Q: The target is a cyclic nucleotide-binding domain-containing protein, or one domain of it: MPVRTRDPKVLQLKELPIFASLRVKQLSMMAANLDYAVIEKGQVVMTAGRHNDAFWIILQGRVELTIGGRVGEQLGPGDLFGLPSMFAGRDSTADAVVLTEVEALVASHQQFNVLIGDPEIAIRFKAAVFDRLRDEVYQLTRTSTAGH

The starting minibinder is: MESKKRREILEAFDDIQDFLLSNELFDEFIKIAFKFFSNPDLAAFFAILSGSAFSYLSKDERKELEKKMKKFIKLLKELKQ

Folding the sequences together gives this model.
């Protein structure tokens, strides 16, 4: 321990597989552009059709994401949400409801713009969006065989 | 056999993803994907991705994207049958 300060957000980010291979300088820049938040159970953090000016990285707890008014999927630690509207500059297409107390790292749209200035961070955010879309494609292949 | 078909479908999706990223089309794809999530009609998804949303692509690039899209949709239809 030669480090004079501790930044728990750097360690929290490094523990997430999507960011674990980033350099310490990159993780420190991310930590400087993310704010720690605690969200009470039952809070609605995104409403479909309404403006969304933030994205979240879940550290602890569960969030239900509902798209198109359908029964949603549950997100947990390591999952991100709110990213599509950051890239597209549009209202949210999803409802997000906090199912338990949630600890998260949160960024505004302005903080998002700083973060994606680093190409390695930007590609990881894009990959997170593609992973969610890929999961939706996977679910389509399952519903074609589900009869139960 | 079903798992092999599922892998083919996911690979076809990955080919679309790689094409869009290599042509810096991610933001446009996200706008189209919003419609897919809100309205999961595969025909509408195909029409949007293969059509006017990417009119700035060259003729050859549009044909390549359409080829990848058609493969993906064909595989999904075969899975349902």
């Amino acid at each position: 321990m030669p480090v004079r300060t501790r930044d728990p957000k750097v360690l929290q980010l490094k523990e997430l597989p999507i960011f674990a291979s980033l350099r310490v300088k990159q993780l420190s820049m991310m930590a400087a552009n993310l704010d720690y938040a605690v969200i009470e159970k039952g809070q609605v953090v995104m409403t479909a059709g309404r403006h969304n000016d933030a994205f979240w990285i879940i550290l602890q707890g569960r969030v239900e994401l509902t798209i198109g008014g359908r029964v949603g999927e549950q997100l947990g630690p390591g999952d991100l949400f709110g990213l599509p509207s950051m890239f597209a500059g549009r209202d949210s297409t999803a409802d997000a409801v906090v199912l338990t107390e949630v600890e998260a790292l949160v960024a505004s749209h302005q903080q998002f713009n700083v973060l994606i200035g680093d190409p390695e961070i930007a590609i990881r955010f894009k990959a997170a969006v593609f992973d969610r879309l890929r999961d939706e494609v996977y679910q389509l292949t399952r519903t074609s065989t589900a009869g139960h | 056999m079903e798992s092999k078909k599922r892998r083919e479908i996911l690979e076809a999706f990955d080919d679309i993803q790689d094409f869009l990223l290599s042509n810096e089309l991610f933001d446009e794809f996200i706008k189209i994907a919003f419609k897919f999530f809100s309205n999961p009609d595969l025909a509408a998804f195909f029409a949007i991705l293969s059509g006017s949303a990417f009119s700035y692509l060259s003729k050859d690039e549009r044909k390549e994207l359409e080829k990848k899209m058609k493969k993906f949709i064909k595989l999904l239809k075969e899975l349902k049958q």

A: All structures and outcomes here are computational predictions, not measurements.

Q: Could F36L+L79Y cost the binder some of its grip on the target?

A: Yes, the predicted grip loosens greatly. Originally, binder F36 in helix 2 rests on target L140, and L79 in helix 4 on target T141 and S144. With one side chain shrunk and the other enlarged, no reliable pose emerges, and neither substitution can be blamed alone.

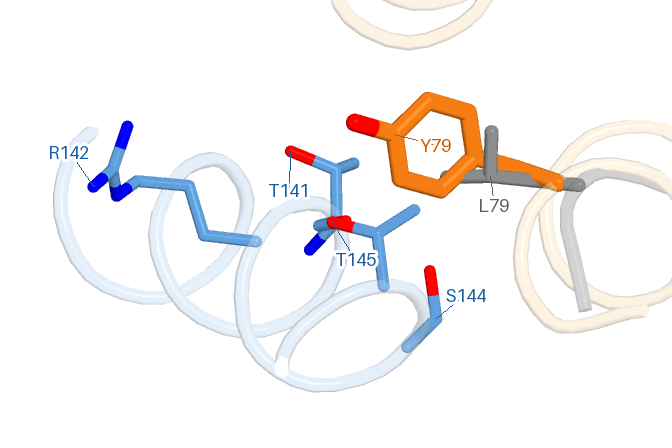
L79Y, overlaid on the earlier pose near target T141 and S144, with the old side chain gray, the new one orange and target residues blue. Each close-up shows one of several predicted models, with close polar atoms joined by dashes; the description keeps to bonds found in a majority of the models.

Q: Is F13L+A33F favourable for binding?

A: No, it is predicted to be very unfavourable. Binder F13 in helix 1 lies against target F130, L133, R134 and V137, and A33 in helix 2 also meets L133. Moving bulk between these positions may spoil the fit, but the variant's placement is too uncertain to tell.

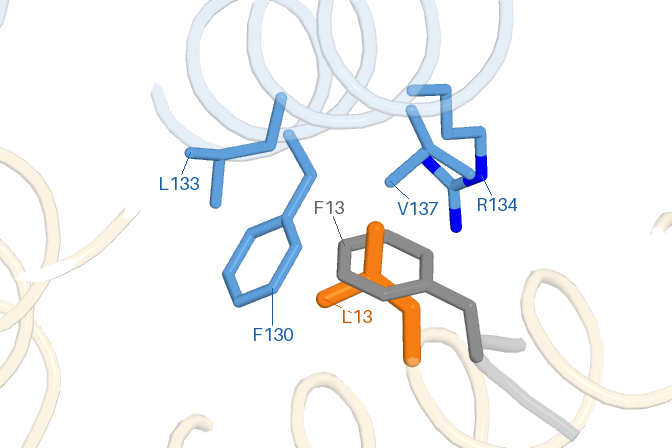
F13L beside target F130, L133, R134 and V137.

Q: Consider L21E+F29L. Does it raise, lower or preserve binding?

A: It sharply lowers predicted binding, leaving no dependable pose. Binder L21 covers target K126 and F130, while F29 meets F130 and L133. Adding a charge and removing a ring probably both suit this greasy patch poorly.

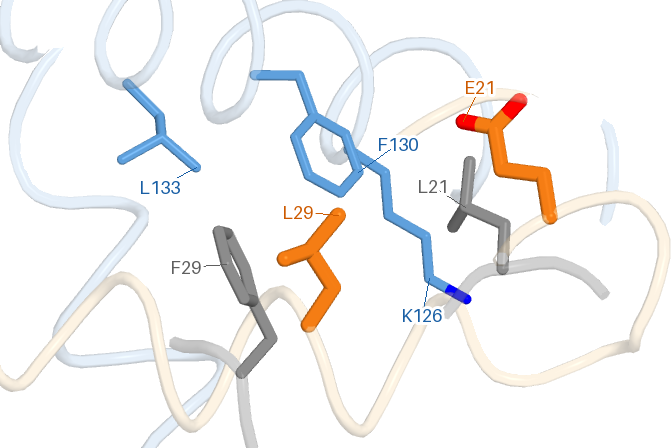
F29L and L21E near target K126, F130 and L133.

Q: Could Q17S+F34Y weaken the grip?

A: No, the predicted grip tightens greatly, and this becomes the working design. Binder S17 touches target F130, as glutamine did. In helix 2, Y34 keeps target A88, R90 and T93, loses P84 and gains a hydrogen bond to the backbone of D91, which phenylalanine's side chain cannot make. Binder F37 also reaches target T93, and binder L42 reaches V137. The substitutions arrive together, so neither gets sole credit.

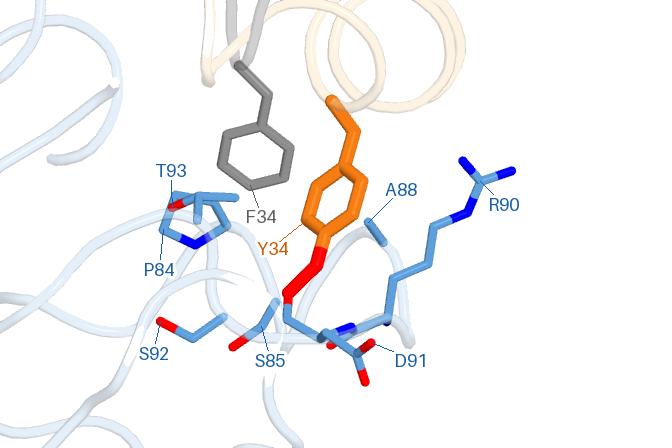
F34Y among target P84, A88, R90, D91 and T93.

Q: Is R6D+N39Q a favourable change?

A: No, the prediction is much worse than for the working design. Binder R6 in helix 1 lies along target Y138 and hydrogen-bonds to T141; the shorter aspartate merely touches T141. Binder loop residue 39, previously without a steady partner, now grazes target R70. Lost reach at position 6 is a plausible cause, though it is not isolated.

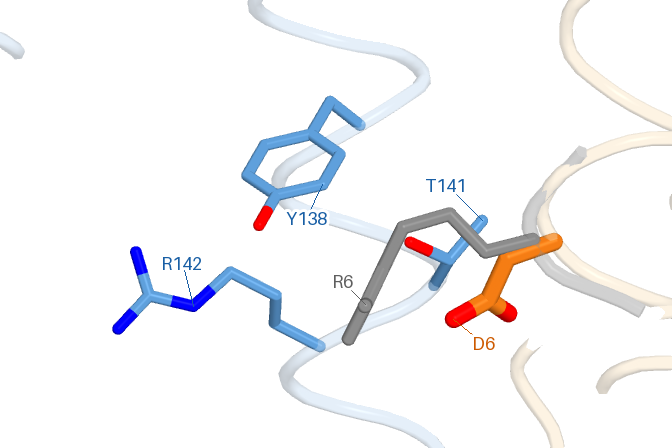
R6D beside target Y138, T141 and R142.

Q: What does E2M+R6I do to binding?

A: It preserves predicted binding, and the working design stays. Binder E2 only brushed target T145, whereas M2 settles on Y138. I6 loses the hydrogen bond but covers target Y138, T141 and T145. Nonpolar packing may compensate for that bond.

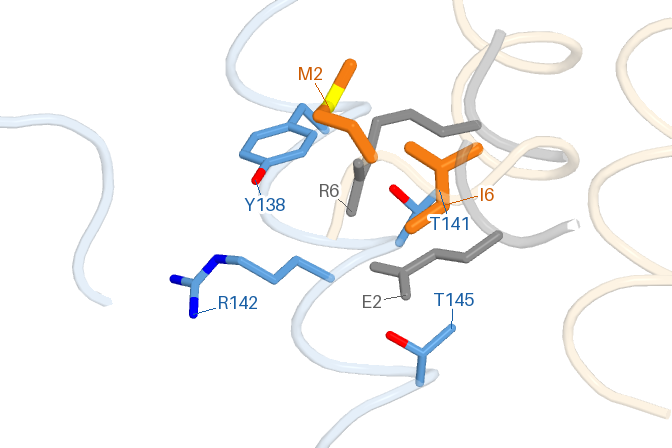
R6I and E2M near target Y138, T141 and T145.

Q: Could P40G+F72Y cost some grip?

A: Yes, the predicted grip loosens. Binder loop residue 40 grazes target R70 before and after, with glycine also brushing G68. Position 72 in helix 4 stays on target V137. These contacts don't explain the decline, though glycine can make a loop floppier and a buried hydroxyl can be costly.

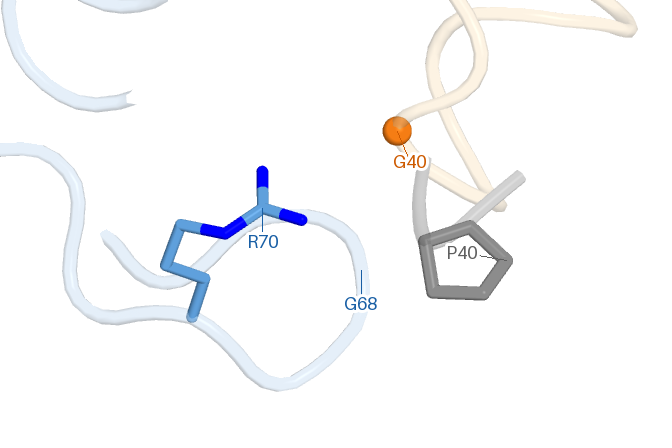
P40G near target G68 and R70.

Q: Is F37H favourable?

A: It is predicted to be neutral and is not kept. In the binder's loop, F37 touches target P84 and T93, while histidine retains only T93. A smaller, more polar ring apparently serves here too.

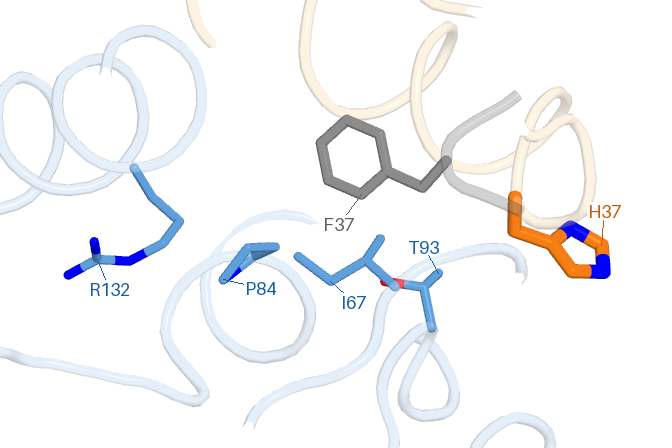
F37H near target I67, P84 and T93.

Q: Consider F45R. Which way does binding move?

A: Predicted binding falls steeply. Binder F45 in helix 3 has no steady target contact. Arginine forms a salt bridge with target E136 but sits near the likewise positive R70, and binder L42 loses target V137. Repulsion or disturbed packing may outweigh the new bridge.

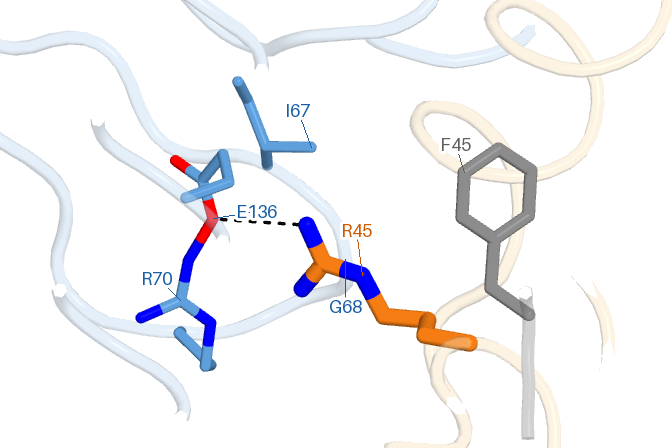
F45R near target R70 and E136.

Q: Could S17A loosen the grip?

A: Yes, the predicted grip loosens greatly. Alanine still touches target F130, but binder L20 and L21 lose that ring, and L21 also loses target K126. New contacts elsewhere, including binder I30 with target V129, don't compensate. Serine's hydroxyl may help seat this end of helix 1.

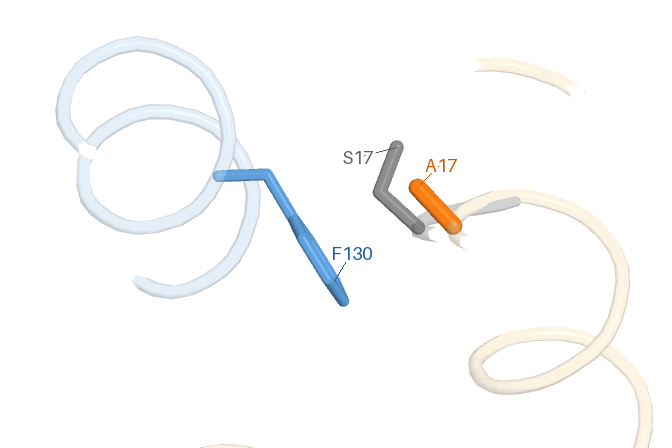
S17A beside target F130.

Q: Is F13A+F26L favourable?

A: No, it is predicted to be highly unfavourable, with no trustworthy pose. Binder F13 rests on target L133, R134 and V137, and F26 in helix 2 nestles among target F87, K126, V129 and F130. Removing both rings probably hollows out the hydrophobic centre of the interface.

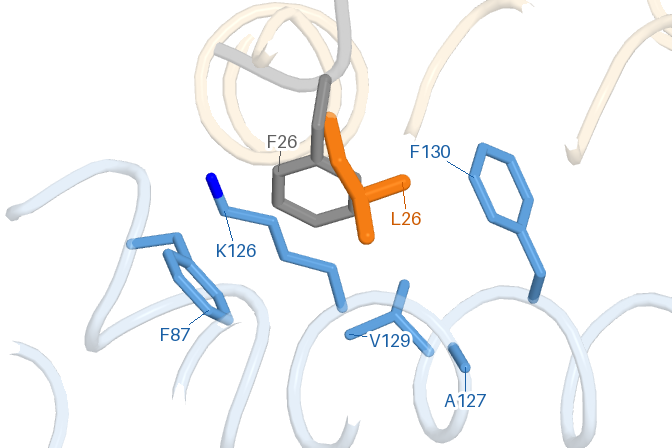
F26L, overlaid on the earlier pose among target F87, K126, V129 and F130.

Q: Does Y34W raise, lower or preserve binding?

A: It preserves predicted binding, so tyrosine stays. Tryptophan touches the same target residues, A88, R90, D91 and T93, without the hydrogen bond to D91. That bond therefore seems dispensable, at least when a larger ring fills the space.

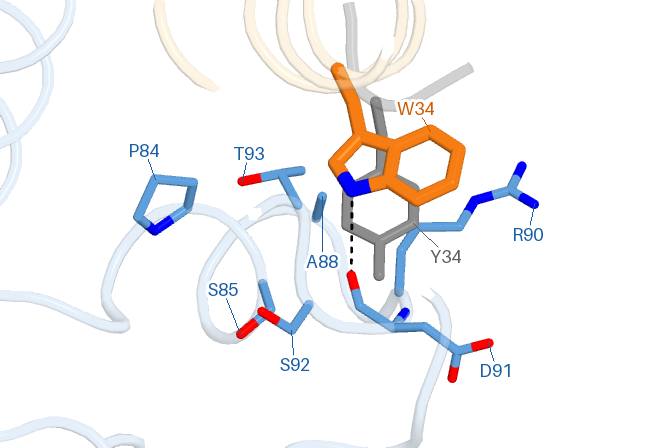
Y34W among target A88, R90, D91 and T93.

Q: Could F13L alone cost some grip?

A: Yes, the predicted grip is far looser. Leucine keeps target R134 and V137 but exchanges L133 for F130. Binder F36 and F37 gain contacts, yet binder L10 loses target V137 and R6 loses its hydrogen bond to T141. The phenyl ring seems to set how helix 1 lies on the target.

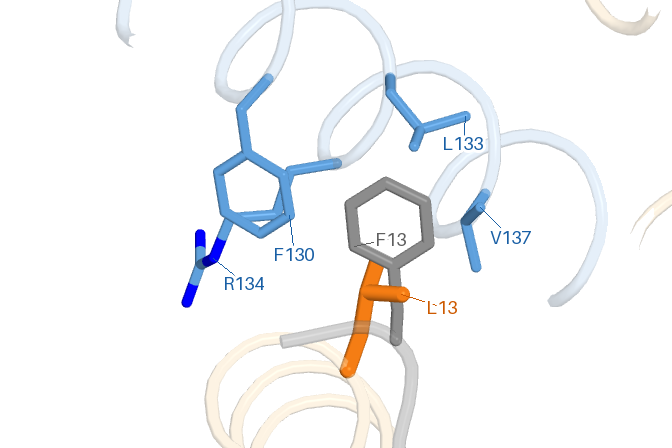
F13L beside target F130, L133, R134 and V137.

Q: Is F29W a favourable change?

A: No, it is predicted to be very unfavourable. Tryptophan meets target F130 and L133 just as phenylalanine does, but binder R6 and I9 both leave target T141. Despite new contacts along helix 2, the bulkier ring may pry helix 1 away.

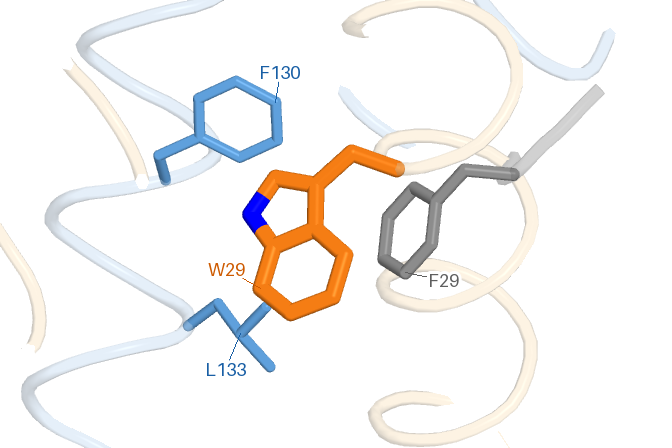
F29W against target F130 and L133.

Q: Consider S17I. What happens to binding?

A: Predicted binding drops sharply. Isoleucine still touches target F130, while binder L20 loses F130 and L21 loses target K126. Alanine caused those losses too, so bulk alone is an unlikely explanation. Serine's combination of small size and polarity may be what matters.

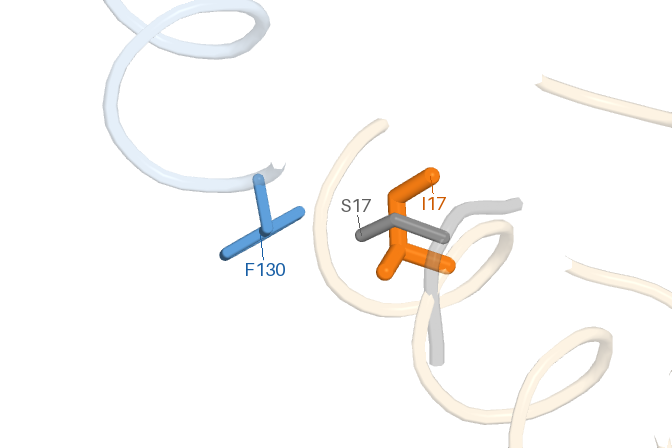
S17I beside target F130.

Q: Could N39E weaken the grip?

A: No, the predicted grip tightens, and N39E joins the working design. Binder N39 has no steady partner, whereas E39 makes a backbone hydrogen bond with target R70. Binder F37 gains one with R70 too, and binder D27 forms a salt bridge with target K126. The negative charge may help settle the loop near R70, although E39 shows no salt bridge.

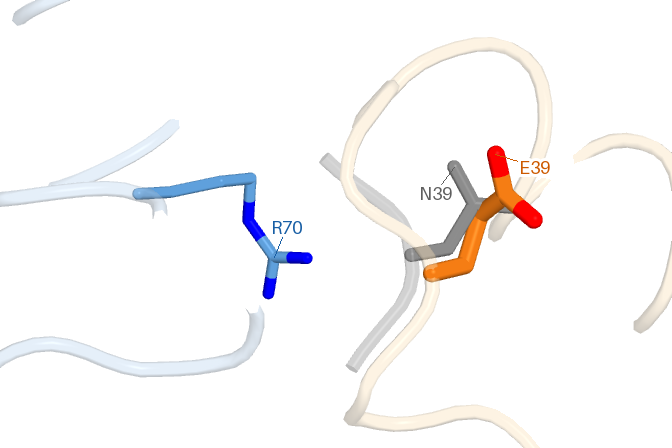
N39E beside target R70.

Q: Is F26L by itself favourable?

A: No, it is predicted to be very unfavourable, and the binder has no convincing placement. Leucine is hydrophobic too, but presumably cannot fill the space that binder F26 occupies among target F87, K126, V129 and F130.

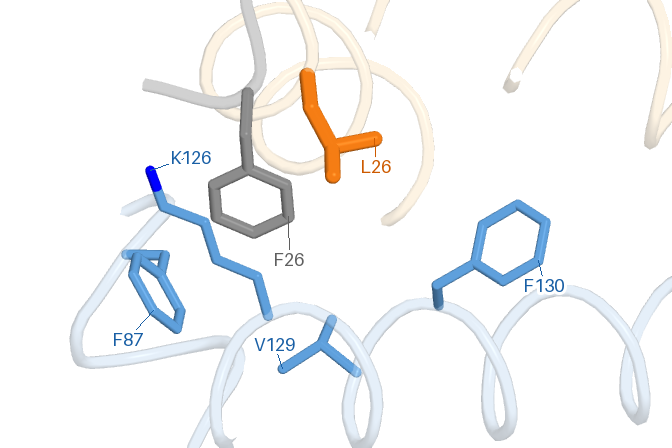
F26L among target F87, K126, V129 and F130.

Q: Which design comes out best overall?

A: The one carrying Q17S+F34Y+N39E, which is predicted to bind far better than the start, with a confidently modelled interface.

Its sequence is: MESKKRREILEAFDDISDFLLSNELFDEFIKIAYKFFSEPDLAAFFAILSGSAFSYLSKDERKELEKKMKKFIKLLKELKQ

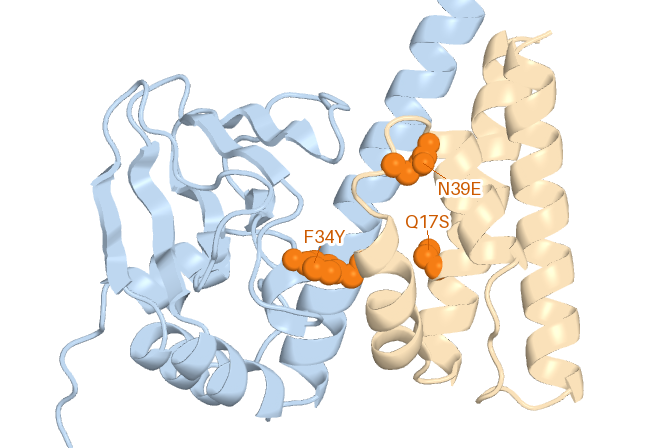
The final complex, with the target pale blue, the binder pale orange and side chains that differ from the start as orange spheres.

Q: What does this target want from a binder?

A: The predictions favour close hydrophobic packing along the target helix bearing F130, L133 and V137. Binder F13, F26 and F29 are central: leucine falls short at 13 and 26, and tryptophan at 29. Binder L10, L20 and L21 extend that surface, with serine preferred to alanine or isoleucine at 17.

Around this core, they favour binder tyrosine or tryptophan at 34 against the target loop around D91, glutamate at 39 near target R70, and D14 and D27 paired with target R134 and K126. Binder position 37 tolerates histidine, and position 6 accepts arginine or, alongside M2, isoleucine.

The things to avoid, according to the predictions, are resizing the central rings, stripping the hydroxyl from binder position 17, and putting arginine at binder position 45, close to target R70.